User: The target is a bacterial transcriptional regulator of the HxlR family, a group of DNA-binding proteins. The sequence used may be one domain of it.
Target sequence: MIKENLKKFELIEDCPVRSVLDRVGDKWSILVITILGECGTLRFNELNAVIGTISQKMLTVTLKTLEADGLISRKIYPQVPPRVEYSLTPLGESLLPAMSLLVDWALKNMPAIQASRKEYSQRKVLV
The binder is a 65-residue minibinder.
Starting design: NEDDEPDPDNQYLASMARSILKTFAMKGDRAKGIRTIRRYLSKAPPGSALARQIRREIEEYEAEQ

In silico complex, binder last:
Amino acid sequence: MIKENLKKFELIEDCPVRSVLDRVGDKWSILVITILGECGTLRFNELNAVIGTISQKMLTVTLKTLEADGLISRKIYPQVPPRVEYSLTPLGESLLPAMSLLVDWALKNMPAIQASRKEYSQRKVLV
Amino acid sequence: NEDDEPDPDNQYLASMARSILKTFAMKGDRAKGIRTIRRYLSKAPPGSALARQIRREIEEYEAEQ
């Protein structure tokens, strides 16, 4: 019974787009991918310093998730101490056009979205 | 600016701009950082609170030199 009703939404559950968004749609993943895409290769401490608001623990989790999905690569240069660098892979680079369209849309439309949110909240107060 | 209510989404986008500016400064190419953020600024509606926040990030970075 319940599984029969879920068949109407099977495309949503099995949708590759939803799967990708669940993995990279959080604020830290978007920020890391955007910075690496705009600015190129960075070391861990450089990413942590420029983001500023991310904890080292959360940055580590974010980078591991992106590496596990094949979107970024970690390269270790043999020196003392070792230099570890992060950059987008070819797969991560191929995601950038789609993310850039979403970022551009958000930049253009966020003021309108915020105005709508404010109007909605003010309408409820008047009731 | 007291007229600009802090909005978490505007603060996030402004912090992204600041992160990009800091990264290019660290890489020795402040001009590219500013060009990149001006491209983002051009996507925001003129006169919006978001546009003013992004412009403030550019102005603060230019003044820090």
What does the site look like?

Expert: It is mostly helical. Target residues Ile30, Leu31, Ile35, Val50, Leu107 and Met110 offer greasy surface, while Glu38, Asp104, Lys108, Arg117 and Lys118 add charge around it. A loop at Gly40 to Leu42 completes the site. The binder's long helix 2 supplies most of the contacts, helped by helix 3 and the loops. All of this, structures and binding effects alike, is computed rather than measured, and may be mistaken. Each round mutates the reference, the best design so far, and replaces it only if the result ranks higher.

User: Round one combines p.Thr23Glu in helix 2, p.Lys43Glu in helix 3 and p.Ile54Arg in helix 4. What happens?

Expert: Together they are predicted to be severely harmful, so the starting design stays the reference. Binder Thr23 sits against target Cys39 and Leu42, and Lys43 forms a salt bridge with target Asp104; Ile54 only grazes Leu107. With the mutations, the model finds no placement it trusts, so the new contacts can't be read. One likely problem is that Glu43 puts a negative charge where a positive one met Asp104.

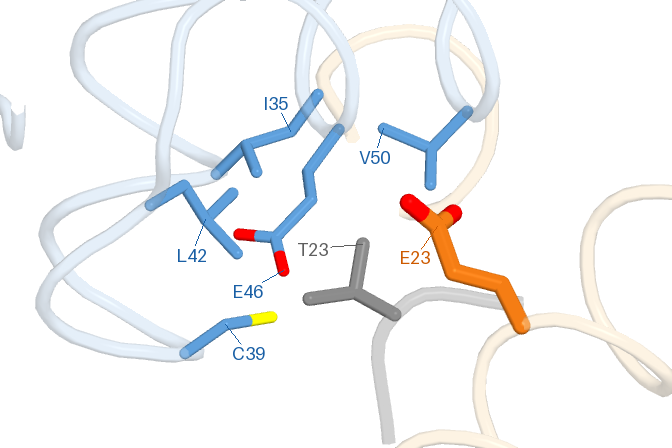
Close-up of p.Thr23Glu laid onto the earlier design's pose, with the old side chain gray, the new one orange and target residues, including Cys39, Leu42 and Val50, blue. The close-ups each come from a single predicted structure, whose polar contacts are dashed; the discussion ignores those that don't recur across predictions.

User: Next, p.Tyr12Leu and p.Leu13Arg, neighbours in helix 2?

Expert: The pair scores below the reference and is dropped. Binder Tyr12 hydrogen-bonds to the backbone of target Lys27 and covers Lys27 and Leu31; Leu12 keeps only Leu31. Arg13 still touches Leu107 and adds Val103, but the salt bridge from binder Asp9 to target Arg117 disappears. Leucine has no hydroxyl to replace tyrosine's hydrogen bond, which may be part of the cost.

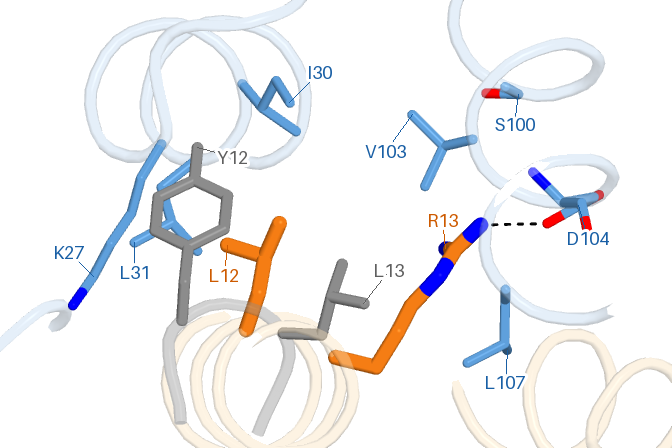
Close-up of p.Tyr12Leu and p.Leu13Arg near target residues Lys27, Leu31, Val103 and Leu107.

User: What if Tyr12 stays aromatic? Round three tries p.Tyr12Trp with p.Lys43Trp.

Expert: Predicted binding is much weaker, and the reference is unchanged. Trp12 moves to target Ile30, losing both the hydrogen bond and the packing at Lys27. Trp43 rests on Val103 and Leu107 but gives up the salt bridge with Asp104. Tryptophan is large and uncharged, so it probably can't stand in for lysine beside an acid.

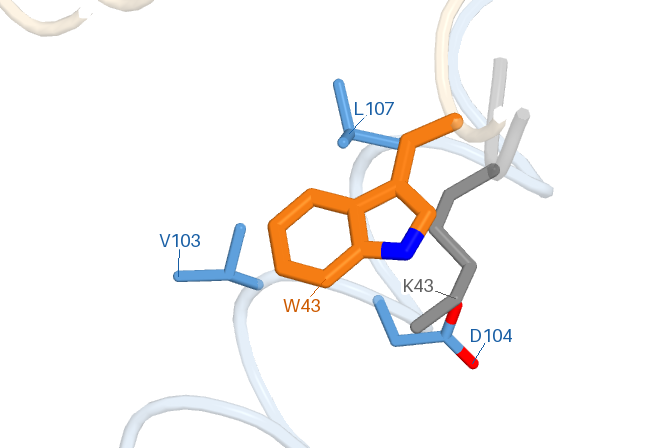
Close-up of p.Lys43Trp beside target residues Val103, Asp104 and Leu107.

User: Round four swaps charged residues in helix 2: p.Asp9Glu and p.Lys22Asp.

Expert: This one is computed to be unfavorable, and the reference stands. Glu9 keeps Asp9's contacts, the salt bridge with target Arg117 and the packing on Met110. Lys22 had a hydrogen bond to the backbone of target Ala49; Asp22 loses it, keeping only contact with Val50. That loss may matter, though the two mutations aren't separated.

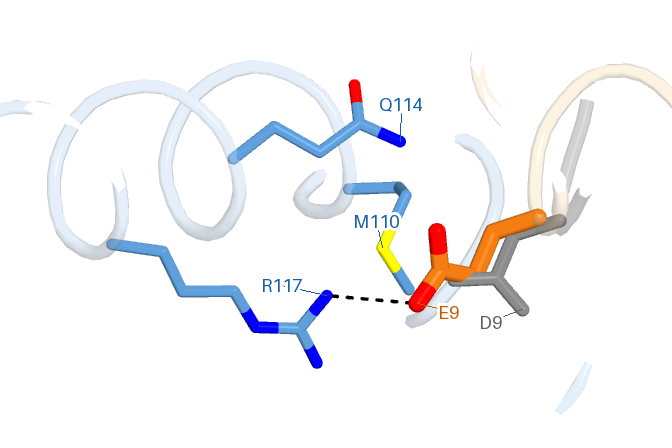
Close-up of p.Asp9Glu near target residues Met110, Gln114 and Arg117.

User: And p.Lys43Arg, which keeps the positive charge, with p.Ala44Ser in the loop after helix 3?

Expert: The combination scores below the reference, so it isn't kept. Arg43 holds the salt bridge with target Asp104 but no longer packs on Leu107, while residue 44 only grazes Leu107 either way. Perhaps lysine's contact with Leu107 counts as well as its charge.

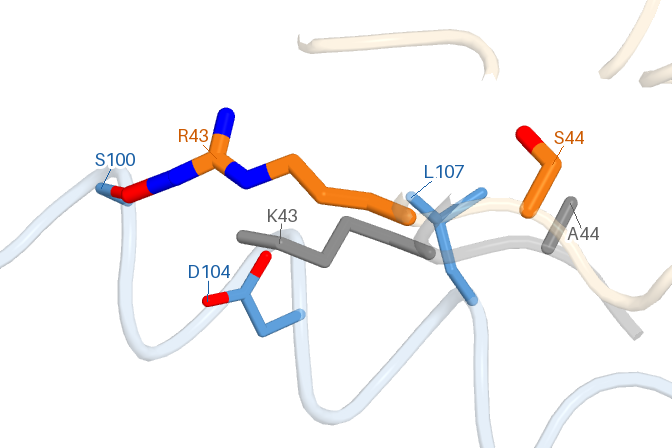
Close-up of p.Lys43Arg and p.Ala44Ser beside target residues Ser100, Asp104 and Leu107.

User: Round six: p.Asp9Val in helix 2 and p.Tyr40Trp in helix 3?

Expert: The two are predicted to weaken binding, and the reference holds. Val9 still touches target Met110 but drops the salt bridge with Arg117, since valine has no charge. Tyr40 had a hydrogen bond to Glu38 and packing on Leu107; Trp40 turns to Thr34 instead. Either change could be responsible.

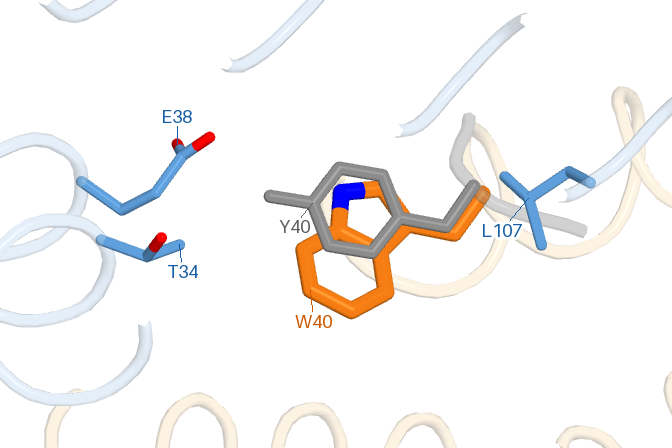
Close-up of p.Tyr40Trp near target residues Thr34, Glu38 and Leu107.

User: Now p.Lys22Arg and p.Thr23Ala, side by side in helix 2.

Expert: This pair is predicted to strengthen binding and becomes the new reference. Arg22 keeps its contact with target Val50 but loses the hydrogen bond to the backbone of Ala49. Ala23 still meets Cys39 and now touches Val50 rather than Leu42. A small, nonpolar alanine plausibly suits that greasy spot, though Arg22 may share the credit.

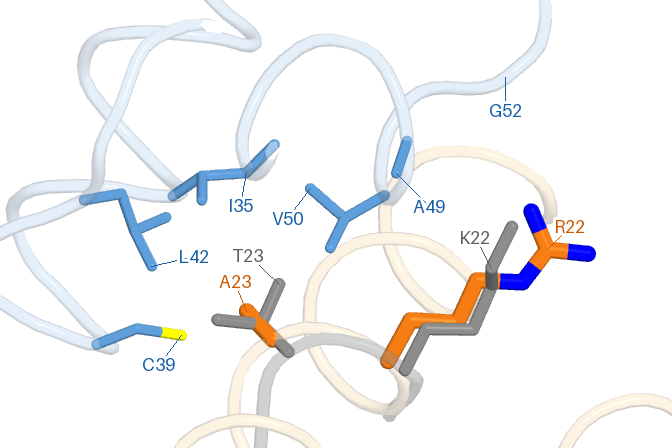
Close-up of p.Thr23Ala and p.Lys22Arg around target residues Cys39, Leu42, Ala49 and Val50.

User: Building on that, p.Pro6Lys in helix 1, p.Met26Leu in helix 2 and p.Tyr61Phe in helix 4?

Expert: The trio scores above the reference and takes its place. Residues 6 and 61 have no steady contact with the target before or after. Leu26 stays on target Glu46 but loses Met26's contact with Val50, while binder Asp4 gains a salt bridge with target Lys118. That new charge pairing may help, but nothing shows which mutation earns the gain.

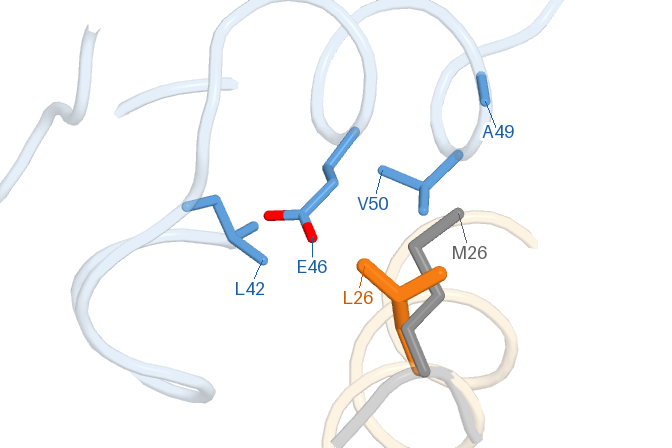
Close-up of p.Met26Leu near target residues Leu42, Glu46, Ala49 and Val50.

User: Round nine tries p.Arg22Trp, and p.Lys43Glu again.

Expert: Predicted binding is about the same, so the reference doesn't change. Trp22 keeps the contact with target Val50. Glu43 still touches Asp104 and Leu107, but now sets like charge near like, and binder Arg39 loses its salt bridge with target Glu38. Binder Tyr12 regains Leu31. The contacts don't explain why these losses cost so little.

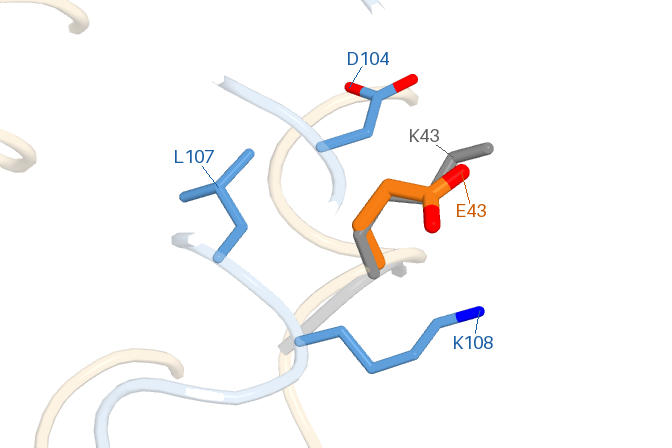
Close-up of p.Lys43Glu beside target residues Asp104, Leu107 and Lys108.

User: What about p.Ser15Gly in helix 2 and p.Glu64Ala near the end of helix 4?

Expert: They are computed to be favorable together, and the reference moves on to include them. Neither position steadily touches the target, before or after. The one gain is elsewhere: binder Arg22 now hydrogen-bonds to the backbone of target Val50. How these two mutations would bring that about is not evident from the contacts.

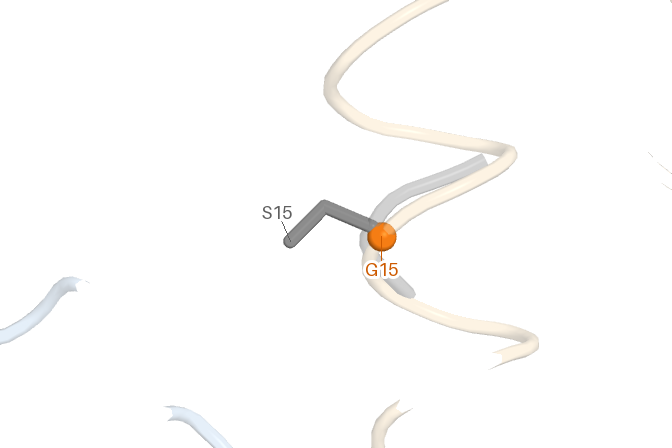
Close-up of p.Ser15Gly, with no target residue near enough to be drawn.

User: Round eleven puts p.Asn1Asp at the start of the chain and reverses position 26 with p.Leu26Met.

Expert: The result is roughly neutral, and the reference stays. Asp1 forms a salt bridge with target Lys118, which Asn1 only brushes. Met26 rests on Glu46 and Val50 just as Leu26 does. The extra charge pair brings no clear predicted benefit, perhaps because binder Asp4 already pairs with Lys118.

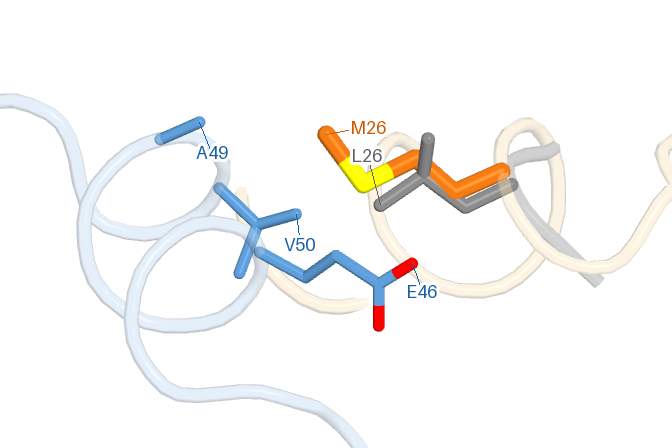
Close-up of p.Leu26Met near target residues Glu46, Ala49 and Val50.

User: Then p.Tyr40Trp returns, this time with p.Ser48Pro in the loop before helix 4.

Expert: Predicted binding is weaker, so neither mutation is adopted. Trp40 only skims target Thr34 and Glu38, without Tyr40's hydrogen bond to Glu38 or its packing on Leu107. Pro48 loses Ser48's contact with Pro111, and neighbouring Pro45 lets go of Lys108 and Pro111. Trp40 lacks tyrosine's hydroxyl, a plausible part of the penalty.

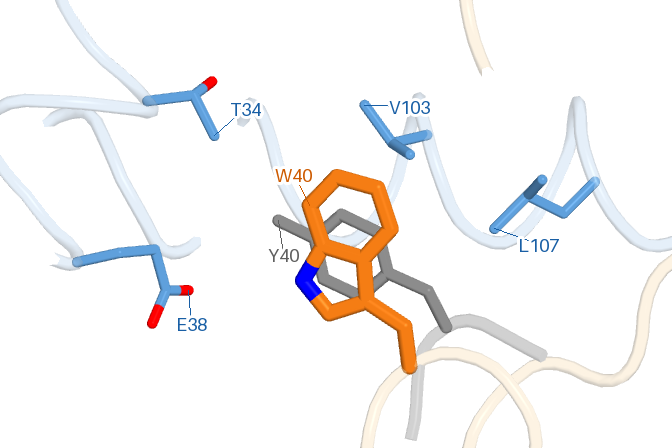
Close-up of p.Tyr40Trp near target residues Thr34, Glu38, Val103 and Leu107.

User: Two acids go in round thirteen: p.Asp7Thr in the loop before helix 2, and p.Asp9Leu.

Expert: That is predicted to be harmful, and the reference remains. Asp7 had a hydrogen bond and packing at target Gln114; Thr7 has no steady contact. Leu9 keeps Met110 but not the salt bridge with Arg117, and binder Asp4 and Asn10 lose their polar links to Lys118 and Gln114. Removing two negative charges facing a positive patch probably hurts.

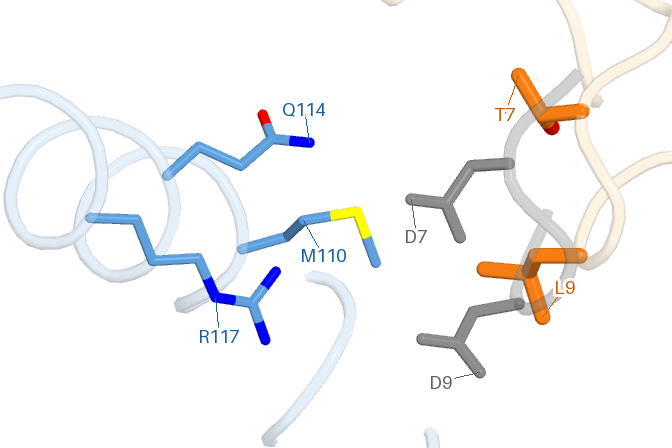
Close-up of p.Asp9Leu and p.Asp7Thr near target residues Met110, Gln114 and Arg117.

User: Would more bulk help? Round fourteen has p.Asp7Met and p.Ala23Leu.

Expert: It scores far below the reference, which stays. Met7 still packs on target Gln114 without the hydrogen bond. Leu23 reaches Cys39, Leu42 and Glu46, more residues than Ala23 touches, yet binder Tyr12 loses its hydrogen bond to the backbone of target Lys27. Leucine may simply be too large here, pushing the helix off its best fit.

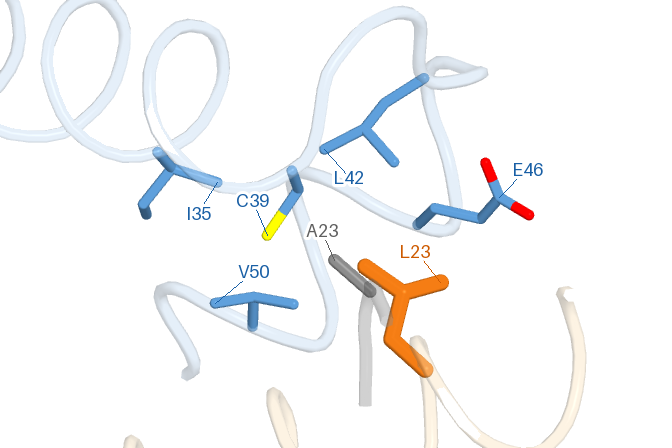
Close-up of p.Ala23Leu near target residues Ile35, Cys39, Leu42, Glu46 and Val50.

User: Round fifteen: p.Pro45Ser in the loop, p.Ile54Asn in helix 4?

Expert: Predicted binding drops sharply, and the reference is kept. Pro45 covers target Lys108 and Pro111; Ser45 merely grazes Leu107. Asn54 loses even Ile54's light touch on Leu107. Nearby, binder Lys43 loses its salt bridge with Asp104 and Ser48 its contact with Pro111. Serine is smaller and more polar than proline, so it likely covers this surface less well.

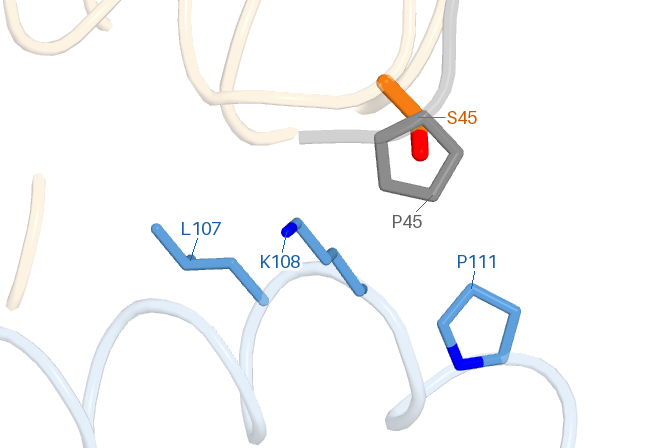
Close-up of p.Pro45Ser near target residues Leu107, Lys108 and Pro111.

User: And a triple: p.Asp9Glu, p.Ala23Val and p.Thr36Ile, the last in helix 3?

Expert: The triple is predicted to be strongly harmful, leaving the reference in place. The whole binder shifts. Glu9 keeps the salt bridge with target Arg117 but not Met110, Val23 swaps Cys39 and Val50 for Glu46, and Ile36 trades Glu38 for Cys39. Binder Tyr12 leaves Lys27 for Ile51 and Thr53. Added bulk at 23 and 36 may drive the shift, but the mutations can't be told apart.

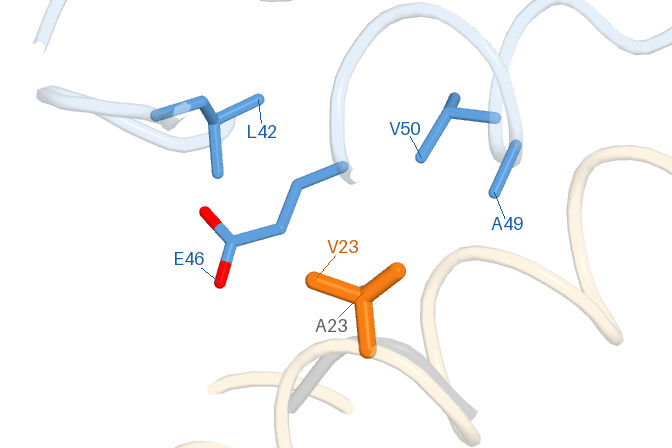
Close-up of p.Ala23Val, with the old binder laid onto the new pose, near target residues Leu42, Glu46, Ala49 and Val50.

User: Round seventeen pairs p.Asn1Arg with p.Lys43Pro.

Expert: This is computed to be highly unfavorable, and the reference survives. Arg1 loses the light contact with target Lys118, and binder Asp4 loses its salt bridge there. Pro43 still touches Asp104 and Leu107 but can't form the salt bridge. Proline also tends to disrupt helices, a likely problem in helix 3.

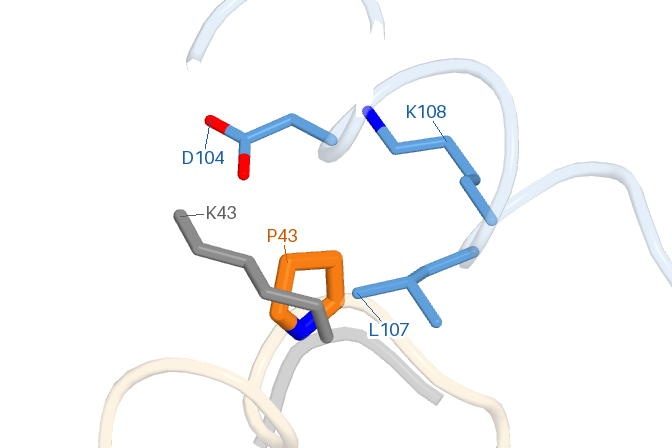
Close-up of p.Lys43Pro beside target residues Asp104, Leu107 and Lys108.

User: Last, p.Asn1Gln and p.Ala44Gly?

Expert: The pair scores below the reference. Gln1 brushes target Lys118 as Asn1 does, and Gly44 only skims Leu107 and Lys108. The losses lie elsewhere: binder Leu13 and Leu50 leave Leu107, and Arg22 loses its hydrogen bond to the backbone of Val50. Glycine's flexibility might loosen this loop.

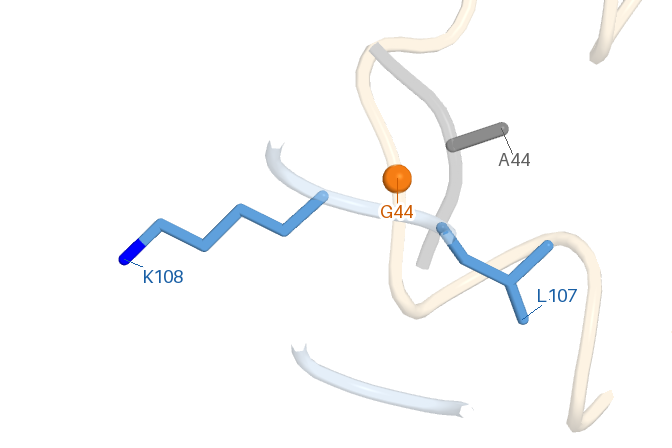
Close-up of p.Ala44Gly near target residues Leu107 and Lys108.

User: So which design ends up best, and what does this target want from a binder?

Expert: The best is the reference set in round ten, carrying p.Pro6Lys, p.Ser15Gly, p.Lys22Arg, p.Thr23Ala, p.Met26Leu, p.Tyr61Phe and p.Glu64Ala. Its predicted binding is far stronger than the starting design's.
Final design: NEDDEKDPDNQYLAGMARSILRAFALKGDRAKGIRTIRRYLSKAPPGSALARQIRREIEEFEAAQ

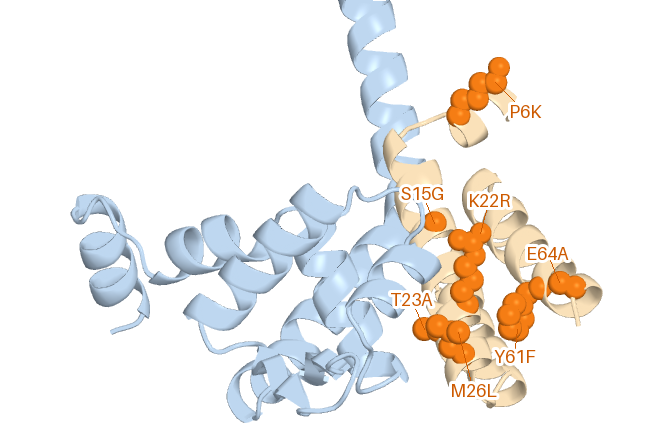
The whole final complex, with the target pale blue, the binder pale orange and the side chains that differ from the start as orange spheres.

User: And the lessons, position by position?

Expert: The predictions favor a small residue at 23, facing target Cys39 and Val50: alanine arrives with a gain, while glutamate, leucine and valine all come with large losses. They favor tyrosine at 12, by target Lys27, and at 40, by Glu38 and Leu107; tryptophan falls short at both, as does leucine at 12. Acids belong at 7 and 9, facing Gln114 and Arg117, and aspartate at 9 outranks even glutamate, which the contacts don't explain.

At 22, arginine or lysine looks safer than aspartate. Lysine at 43 suits Asp104 and Leu107, though glutamate there is once nearly neutral, so the need for charge is unsettled. Proline at 45 is worth keeping against Lys108 and Pro111, while leucine and methionine seem interchangeable at 26. What to avoid is extra bulk at 23, lost acids near Arg117, and polar residues at 54, which appear only in poor combinations. Nearly all these mutations are tested in company, so each lesson is a lean, not a proof.